Biochemist: This site mixes charged side chains, nonpolar patches and exposed strand backbone. How does a nanobody make up for the water it displaces from such a surface?

The target is holo-[acyl-carrier-protein] synthase: MIYGIGLDITELKRIASMAGRQKRFAERILTRSELDQYYELSEKRKNEFLAGRFAAKEAFSKAFGTGIGRQLSFQDIEIRKDQNGKPYIICTKLSQAAVHVSITHTKEYAAAQVVIERLSS

The starting nanobody is: EVQLVESGGGVVQPGGSLRLSCAASGFTFSEHSMYWYRQAAGIERELIASIYDGGAATYVDSVKGRFTISRDNSENTMYLQMNSLRAEDTGLYYCATILVVNRINNLVWGQGTLVTVSS

Computed backbone of the complex, before any changes:
């Protein structure tokens, strides 16, 4: 049963601007595991990575139904990739729920879609 | 079968120390972040410390500087060293992890170990 659906689109330039103005912006958005990956990337790929993860976490928060705030932080959500490179989400605020995520980008935008399914027991 | 078994709880005076252990089995321990939660009477479980699969740790403010989370991947065991214990640290302490299989998030808990801080 679908619990929620979320979509987010963000501009790469907006993410770059926020990262330039806020010294710890990437650290606020990314988990420690994601930061380790982020810091090994070229500057162009850093911005794409950060924008994609930002979009994915915003989309997740919309699917979750609360947005980012008191009930759900960026640090509660971690995107990893499986052996085929497909993204998946780990979230400390979910149990017995399937989370599907797709992330894409163009030269100007990053977008993500999240579907949360509640499993019947 | 996935199992998490906490141990090391007990009764201790304020200012004392305890070391909790969490023995894990049934999954690849080294690939998973591990968590300590605590539950005081009448309160929901709260996350107090996390250690990710690469070994970095995070803590809530109420335990920073007093508690140290660690892991030994060769023994499939996570630890919580608790120093300078206070009465408000009394509660049931749980270890936890999140297992993701076929995109399904499963939060898994142990049975908990009781810590009582009393004079």
């Amino acid at each position: 049963m679908i619990y929620g659906i979320g979509l987010d689109i963000t501009e790469l330039k907006r993410i770059a601007s926020m990262a330039g103005r806020q010294k710890r912006f990437a650290e606020r958005i990314l988990t420690r595991s994601e930061l380790d990956q982020y810091y090994e990337l070229s500057e162009k790929r850093k911005n794409e990575f950060l924008a994609g993860r930002f979009a994915a976490k915003e989309a997740f928060s919309k699917a979750f139904g609360t947005g980012i705030g008191r009930q759900l932080s960026f640090q509660d959500i971690e995107i990893r990739k499986d052996q085929n490179g497909k993204p998946y989400i780990i979230c400390t605020k979910l149990s017995q729920a399937a989370v599907h995520v797709s992330i894409t980008h163009t030269k100007e935008y990053a977008a993500a879609q999240v579907v949360i399914e509640r499993l019947s027991s | 079968e996935v199992q998490l078994v906490e141990s090391g709880g007990g009764v201790v005076q304020p200012g004392g120390s305890l070391r909790l252990s969490c023995a894990a089995s049934g999954f690849t321990f080294s690939e998973h972040s591990m968590y300590w939660y605590r539950q005081a009477a009448g309160i929901e479980r709260e996350l107090i410390a996390s250690i990710y699969d690469g070994g970095a740790a995070t803590y809530v403010d109420s335990v920073k500087g007093r508690f140290t989370i660690s892991r030994d991947n060769s023994e499939n065991t996570m630890y919580l060293q608790m120093n300078s214990l206070r009465a408000e640290d009394t509660g049931l302490y749980y270890c936890a992890t999140i297992l993701v299989v076929n995109r399904i998030n499963n939060l898994v808990w142990g049975q908990g170990t009781l810590v009582t801080v009393s004079s």

Structural biologist: All structures and outcomes here are computed predictions, with nothing measured in a lab. Numbering is sequential along each chain, without an antibody scheme. Each round compares an edit with the parent sequence, the best design so far.

Biochemist: Binder Ile104, in CDR3, rests against target Gln96, Ala98 and Leu119. Is predicted binding up, down or flat after Ile104 to Gln?

Structural biologist: Down. The variant has no reliable pose, but a polar amide probably suits this largely nonpolar patch less well.

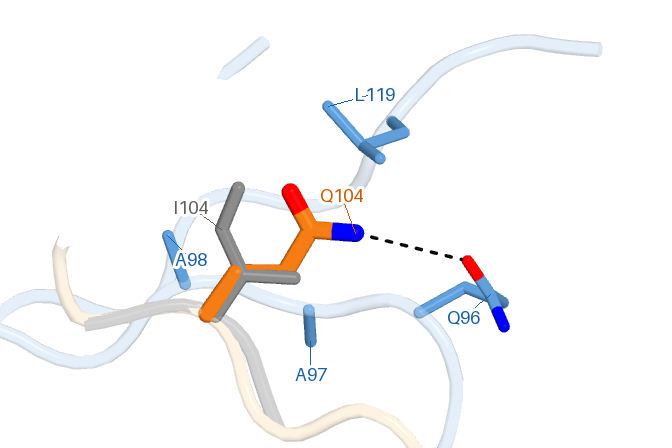
Ile104 to Gln, with the old side chain gray, the new one orange, and target Gln96, Ala98 and Leu119 blue. Each close-up shows one of several predicted models, with close polar atoms joined by dashes; some don't hold up in repeat predictions, and the text doesn't count them.

Biochemist: In CDR3, the Asn105 side chain hydrogen-bonds to the backbone of target Ile89 and Cys91, while its backbone pairs with Gln96 and Ala97. What is the expected affinity change for Asn105 to Asp?

Structural biologist: A large decrease, with no dependable structure. Aspartate probably brings an uncompensated charge into a sheltered spot.

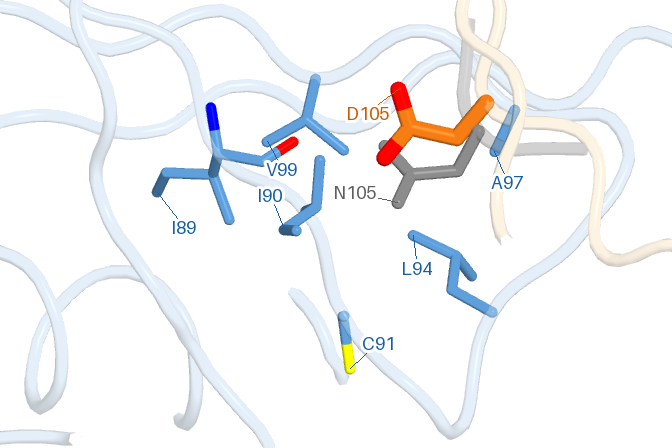
Asn105 to Asp, with target Ile89, Cys91 and Ala97.

Biochemist: Ala56, in CDR2, has no steady target contact. Does Ala56 to Leu make the binder stick better?

Structural biologist: No, predicted binding is worse, and the pose is uncertain. Crowding is possible, but the contacts don't explain the loss.

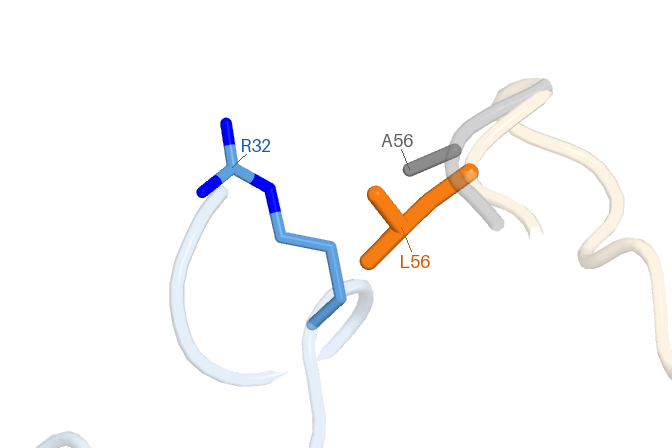
Ala56 to Leu, with target Arg32.

Biochemist: Asn106, in CDR3, only grazes target Ser95 and Gln96. Up, down or flat after Asn106 to Ile?

Structural biologist: Flat, as modelled. Isoleucine skims the same residues, suggesting this side chain contributes little.

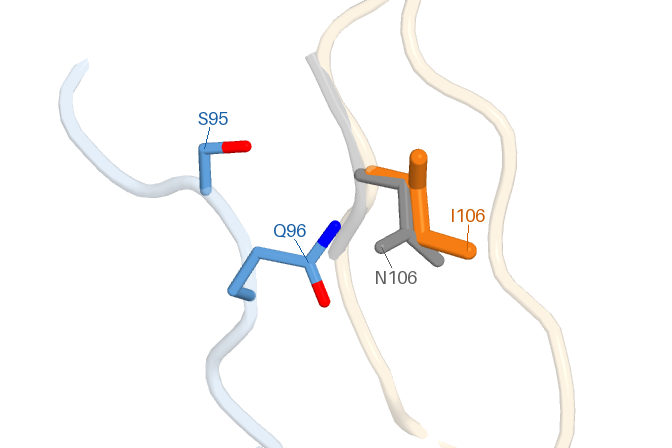
Asn106 to Ile, with target Ser95 and Gln96.

Biochemist: Tyr52, in CDR2, lies against target Arg32. How is affinity expected to change with Tyr52 to Asp?

Structural biologist: Hardly at all. Aspartate hydrogen-bonds to the backbone of target Ser33, while binder Val100 loses contact with target Ile90. The new bond may offset the lost packing.

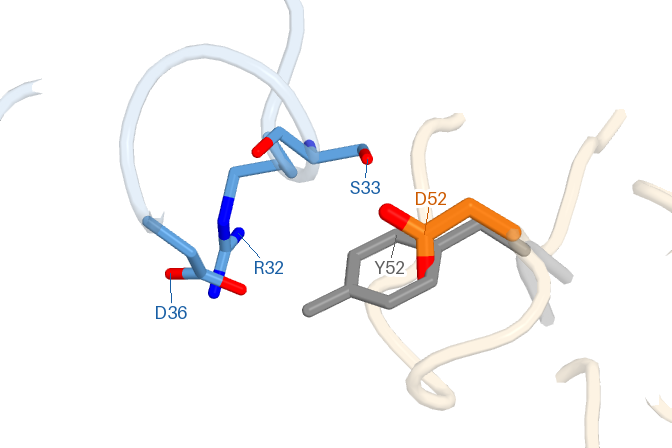
Tyr52 to Asp, with target Arg32, Ser33 and Asp36.

Biochemist: Does Tyr52 to Asn, replacing that ring on target Arg32 with a neutral amide, improve binding?

Structural biologist: No, predicted binding stays roughly where it is. Asparagine settles against target Ser33, apparently an even trade.

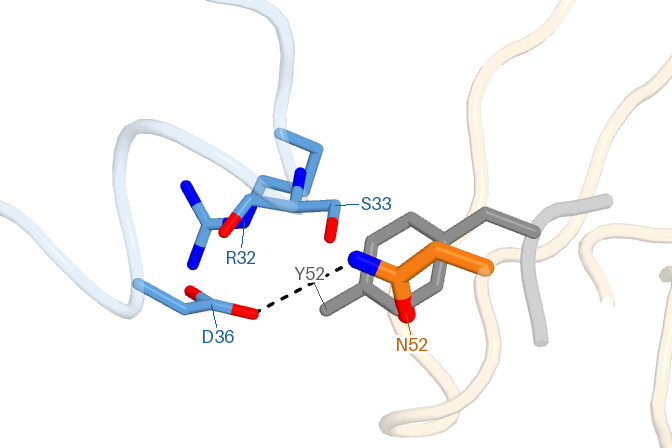
Tyr52 to Asn, with target Arg32, Ser33 and Asp36.

Biochemist: Binder Asn105 to Leu removes the amide that bonds to target Ile89 and Cys91. Up, down or flat?

Structural biologist: Flat, in the prediction. Leucine keeps the backbone pairing and nestles against target Ile90, Cys91 and Val99, with some contacts gained and lost elsewhere. Nonpolar packing seems able to replace the amide's hydrogen bonds.

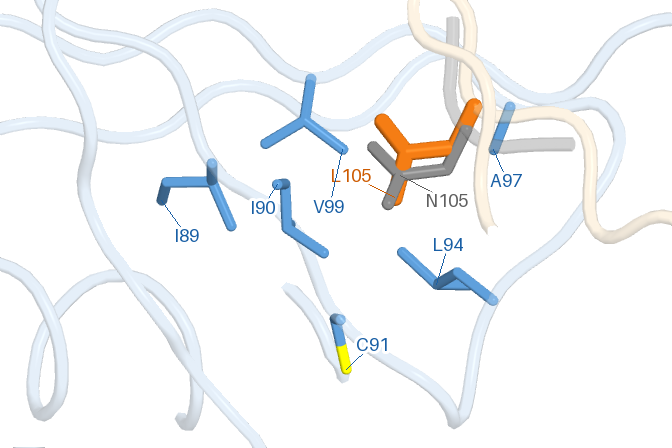
Asn105 to Leu, with target Ile90, Cys91 and Val99.

Biochemist: Asn105 to Ser puts a short hydroxyl in place of that same backbone-binding amide. What is the expected affinity change?

Structural biologist: A large decrease, and no trustworthy pose. Serine is probably too short either to reach asparagine's partners or to fill the space as leucine does.

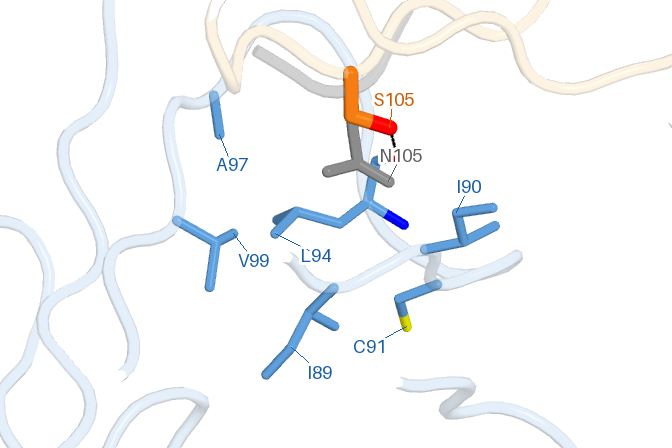
Asn105 to Ser, with target Ile89, Cys91 and Val99.

Biochemist: Asp53, in CDR2, forms a salt bridge with target Arg80. Does Asp53 to Arg make the binder hold tighter?

Structural biologist: No, computed binding is worse. The arrangement is uncertain, but the likely cause is that a favorable charge pair becomes a repulsive one.

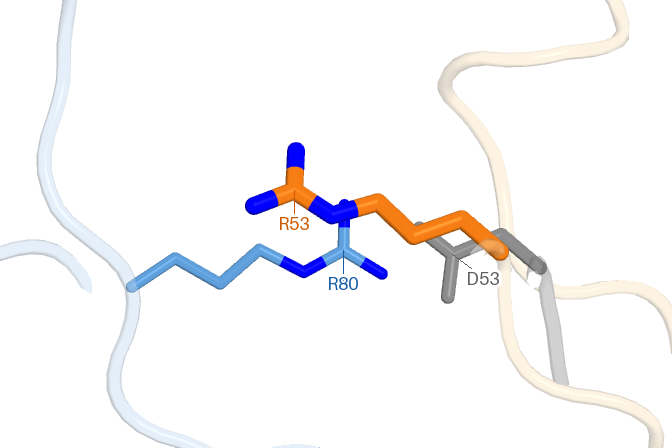
Asp53 to Arg, with target Arg80.

Biochemist: Back to binder Tyr52, on target Arg32. Up, down or flat after Tyr52 to Glu?

Structural biologist: Predicted binding is flat, so the parent sequence is still the starting one. Glutamate lies against target Arg32 and hydrogen-bonds to its backbone and that of Ser33. The nearby negative charge of target Glu78 may cancel any benefit.

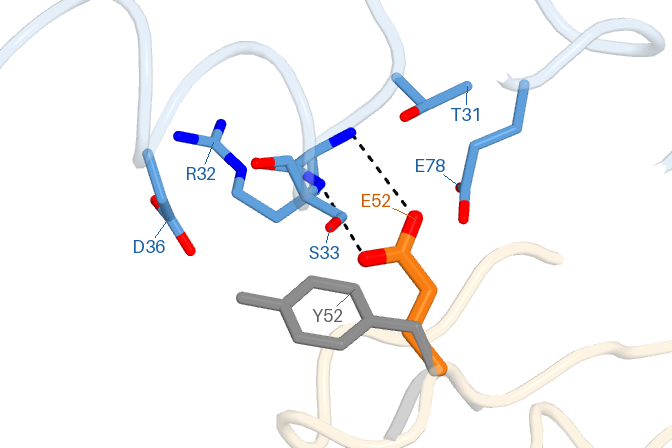
Tyr52 to Glu, with target Arg32, Ser33 and Glu78.

Biochemist: Leu107, in CDR3, makes a backbone hydrogen bond to target Ser95. What affinity change is expected for Leu107 to Ile?

Structural biologist: An increase, and the edit joins the parent sequence. Isoleucine keeps that bond and adds packing against target Leu94 and Ser95, while binder Ala56 meets target Arg32. Branching nearer the backbone probably fits this loop better.

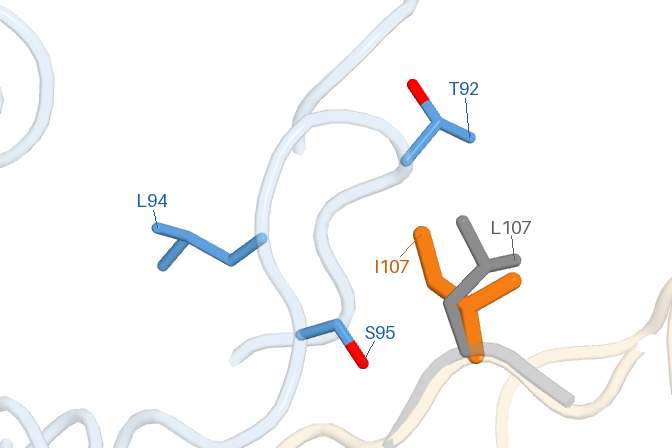
Leu107 to Ile, with target Thr92, Leu94 and Ser95.

Biochemist: In this parent sequence, binder Tyr52 still leans on target Arg32. Does Tyr52 to Asn help here?

Structural biologist: No, modelled binding is about the same, and tyrosine stays. Asparagine hydrogen-bonds to target Ser33, again suggesting that a polar contact can stand in for the ring.

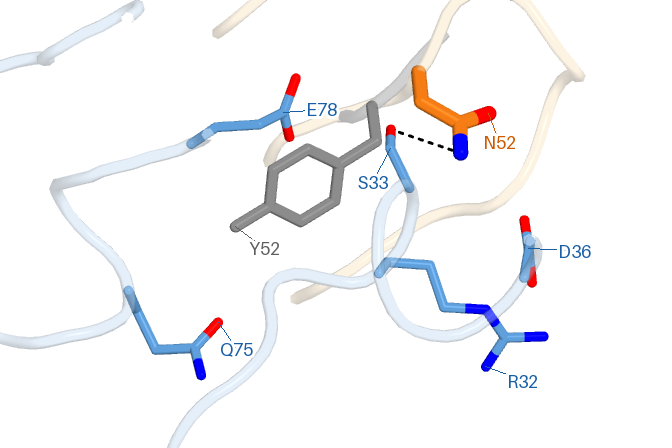
Tyr52 to Asn, with target Arg32, Ser33 and Glu78.

Biochemist: Binder Asn105 keeps its bonds to the target backbone and now also touches target Leu94. Up, down or flat after Asn105 to Val?

Structural biologist: Flat, by prediction, so asparagine stays. Valine preserves the backbone pairing and contacts target Val99, with other contacts shifting. Taken with the earlier rounds, this suggests the position needs an uncharged side chain bulkier than serine.

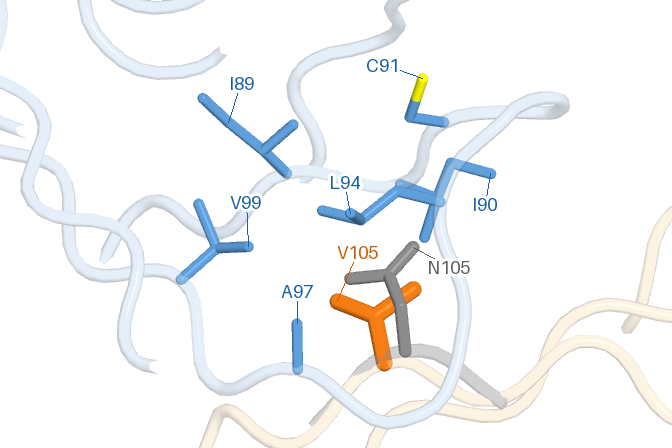
Asn105 to Val, with target Leu94, Ala97 and Val99.

Biochemist: The binder's own Ser33, in CDR1, scarcely reaches target Arg80. What is the expected affinity change for Ser33 to Asn?

Structural biologist: A large increase, and the edit is carried forward. Asparagine hydrogen-bonds to target Glu78 and Arg80, probably because its longer amide can donate to one and accept from the other. Among other shifts, binder Asp53 gains a hydrogen bond to target Ser33, and binder Asn105 exchanges the backbone of target Ile89 for that of Leu94.

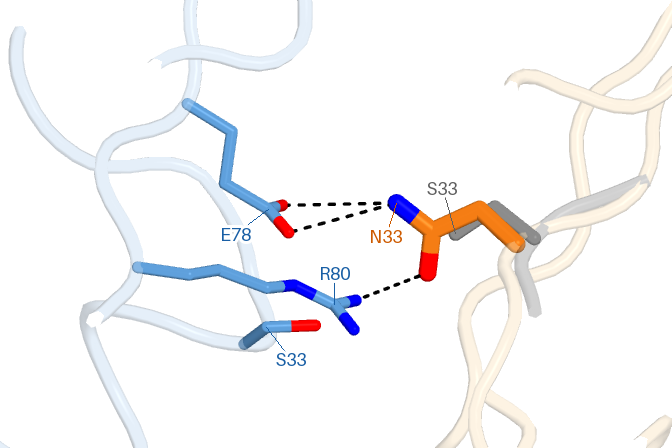
Binder Ser33 to Asn, with target Ser33, Glu78 and Arg80.

Biochemist: Arg103, in CDR3, now lies against target His100 and pairs backbone to backbone with Val99. Does Arg103 to Gly make the binder stick better?

Structural biologist: No, predicted binding is far worse. The backbone bond survives, but the His100 contact goes, and binder Asn105 and Asn106 lose bonds to target Leu94 and Gln96, though the Ile89 bond returns. Glycine probably both removes useful packing and loosens the loop.

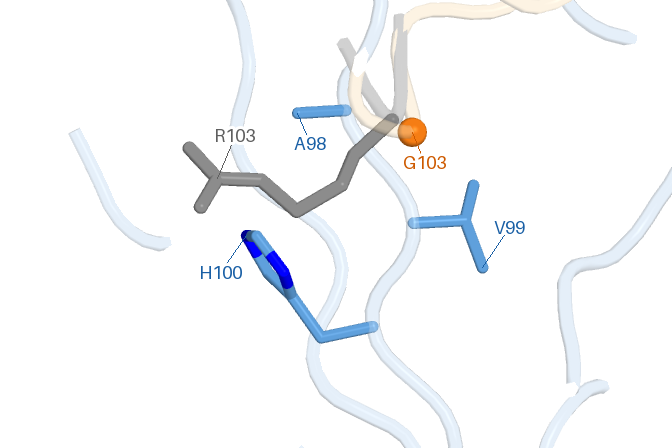
Arg103 to Gly, with target Ala98, Val99 and His100.

Biochemist: Ile98, in CDR3, sits against target Ile90 and Thr92. Up, down or flat after Ile98 to Val?

Structural biologist: Predicted binding is up, and valine enters the parent sequence. It touches the same residues, while binder Ile107 gains target Thr92 and binder Ile104 loses target Gln96. A smaller side chain may let the loop settle, though its own contacts don't explain the gain.

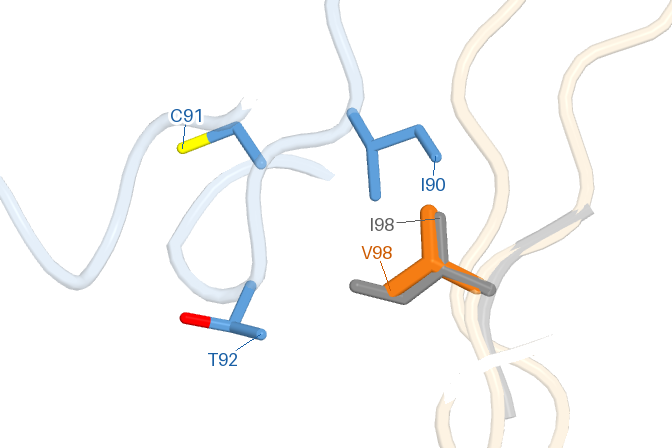
Ile98 to Val, with target Ile90, Cys91 and Thr92.

Biochemist: Tyr35, in CDR1, also presses on target Thr92. What affinity change is expected for Tyr35 to Ile?

Structural biologist: A decrease, so tyrosine stays. Isoleucine only brushes Thr92, presumably lacking the ring's reach.

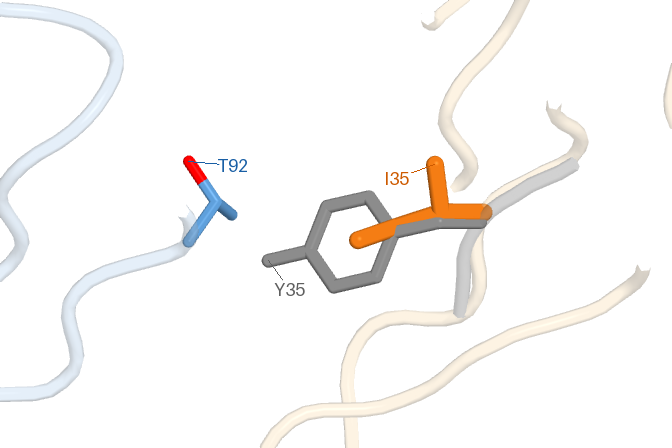
Tyr35 to Ile, with target Thr92.

Biochemist: Which design ranks best overall?

Structural biologist: The one combining Ser33 to Asn, Ile98 to Val and Leu107 to Ile. It has a confidently modelled interface and is predicted to bind far better than the start.

Its sequence is: EVQLVESGGGVVQPGGSLRLSCAASGFTFSEHNMYWYRQAAGIERELIASIYDGGAATYVDSVKGRFTISRDNSENTMYLQMNSLRAEDTGLYYCATVLVVNRINNIVWGQGTLVTVSS

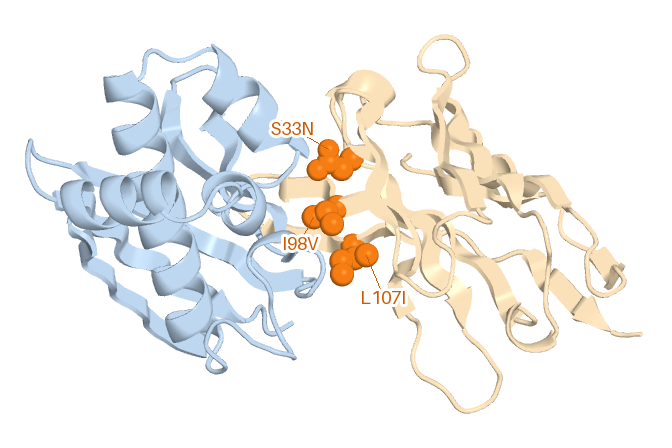
The final complex, with the target pale blue, the binder pale orange, and binder Asn33, Val98 and Ile107 as orange spheres.

Biochemist: So what does this target want from a binder?

Structural biologist: The predictions favor a CDR3 that pairs with the target backbone at Gln96, Ala97 and Val99 and packs closely around it. On the binder, that means valine at 98, isoleucine at 104 and 107, arginine rather than glycine at 103, and an uncharged, space-filling residue at 105, where asparagine, leucine and valine all serve. Binder Tyr35 supplies the reach to target Thr92.

Around target Glu78 and Arg80, they favor complementary polar groups: an amide at binder 33 and a carboxylate at 53. Binder 52 and 106 tolerate the replacements tried without gaining from them. The choices to avoid, by these predictions, are aspartate or serine at 105 and glycine at 103 above all, followed by glutamine at 104, arginine at 53, leucine at 56 and isoleucine at 35.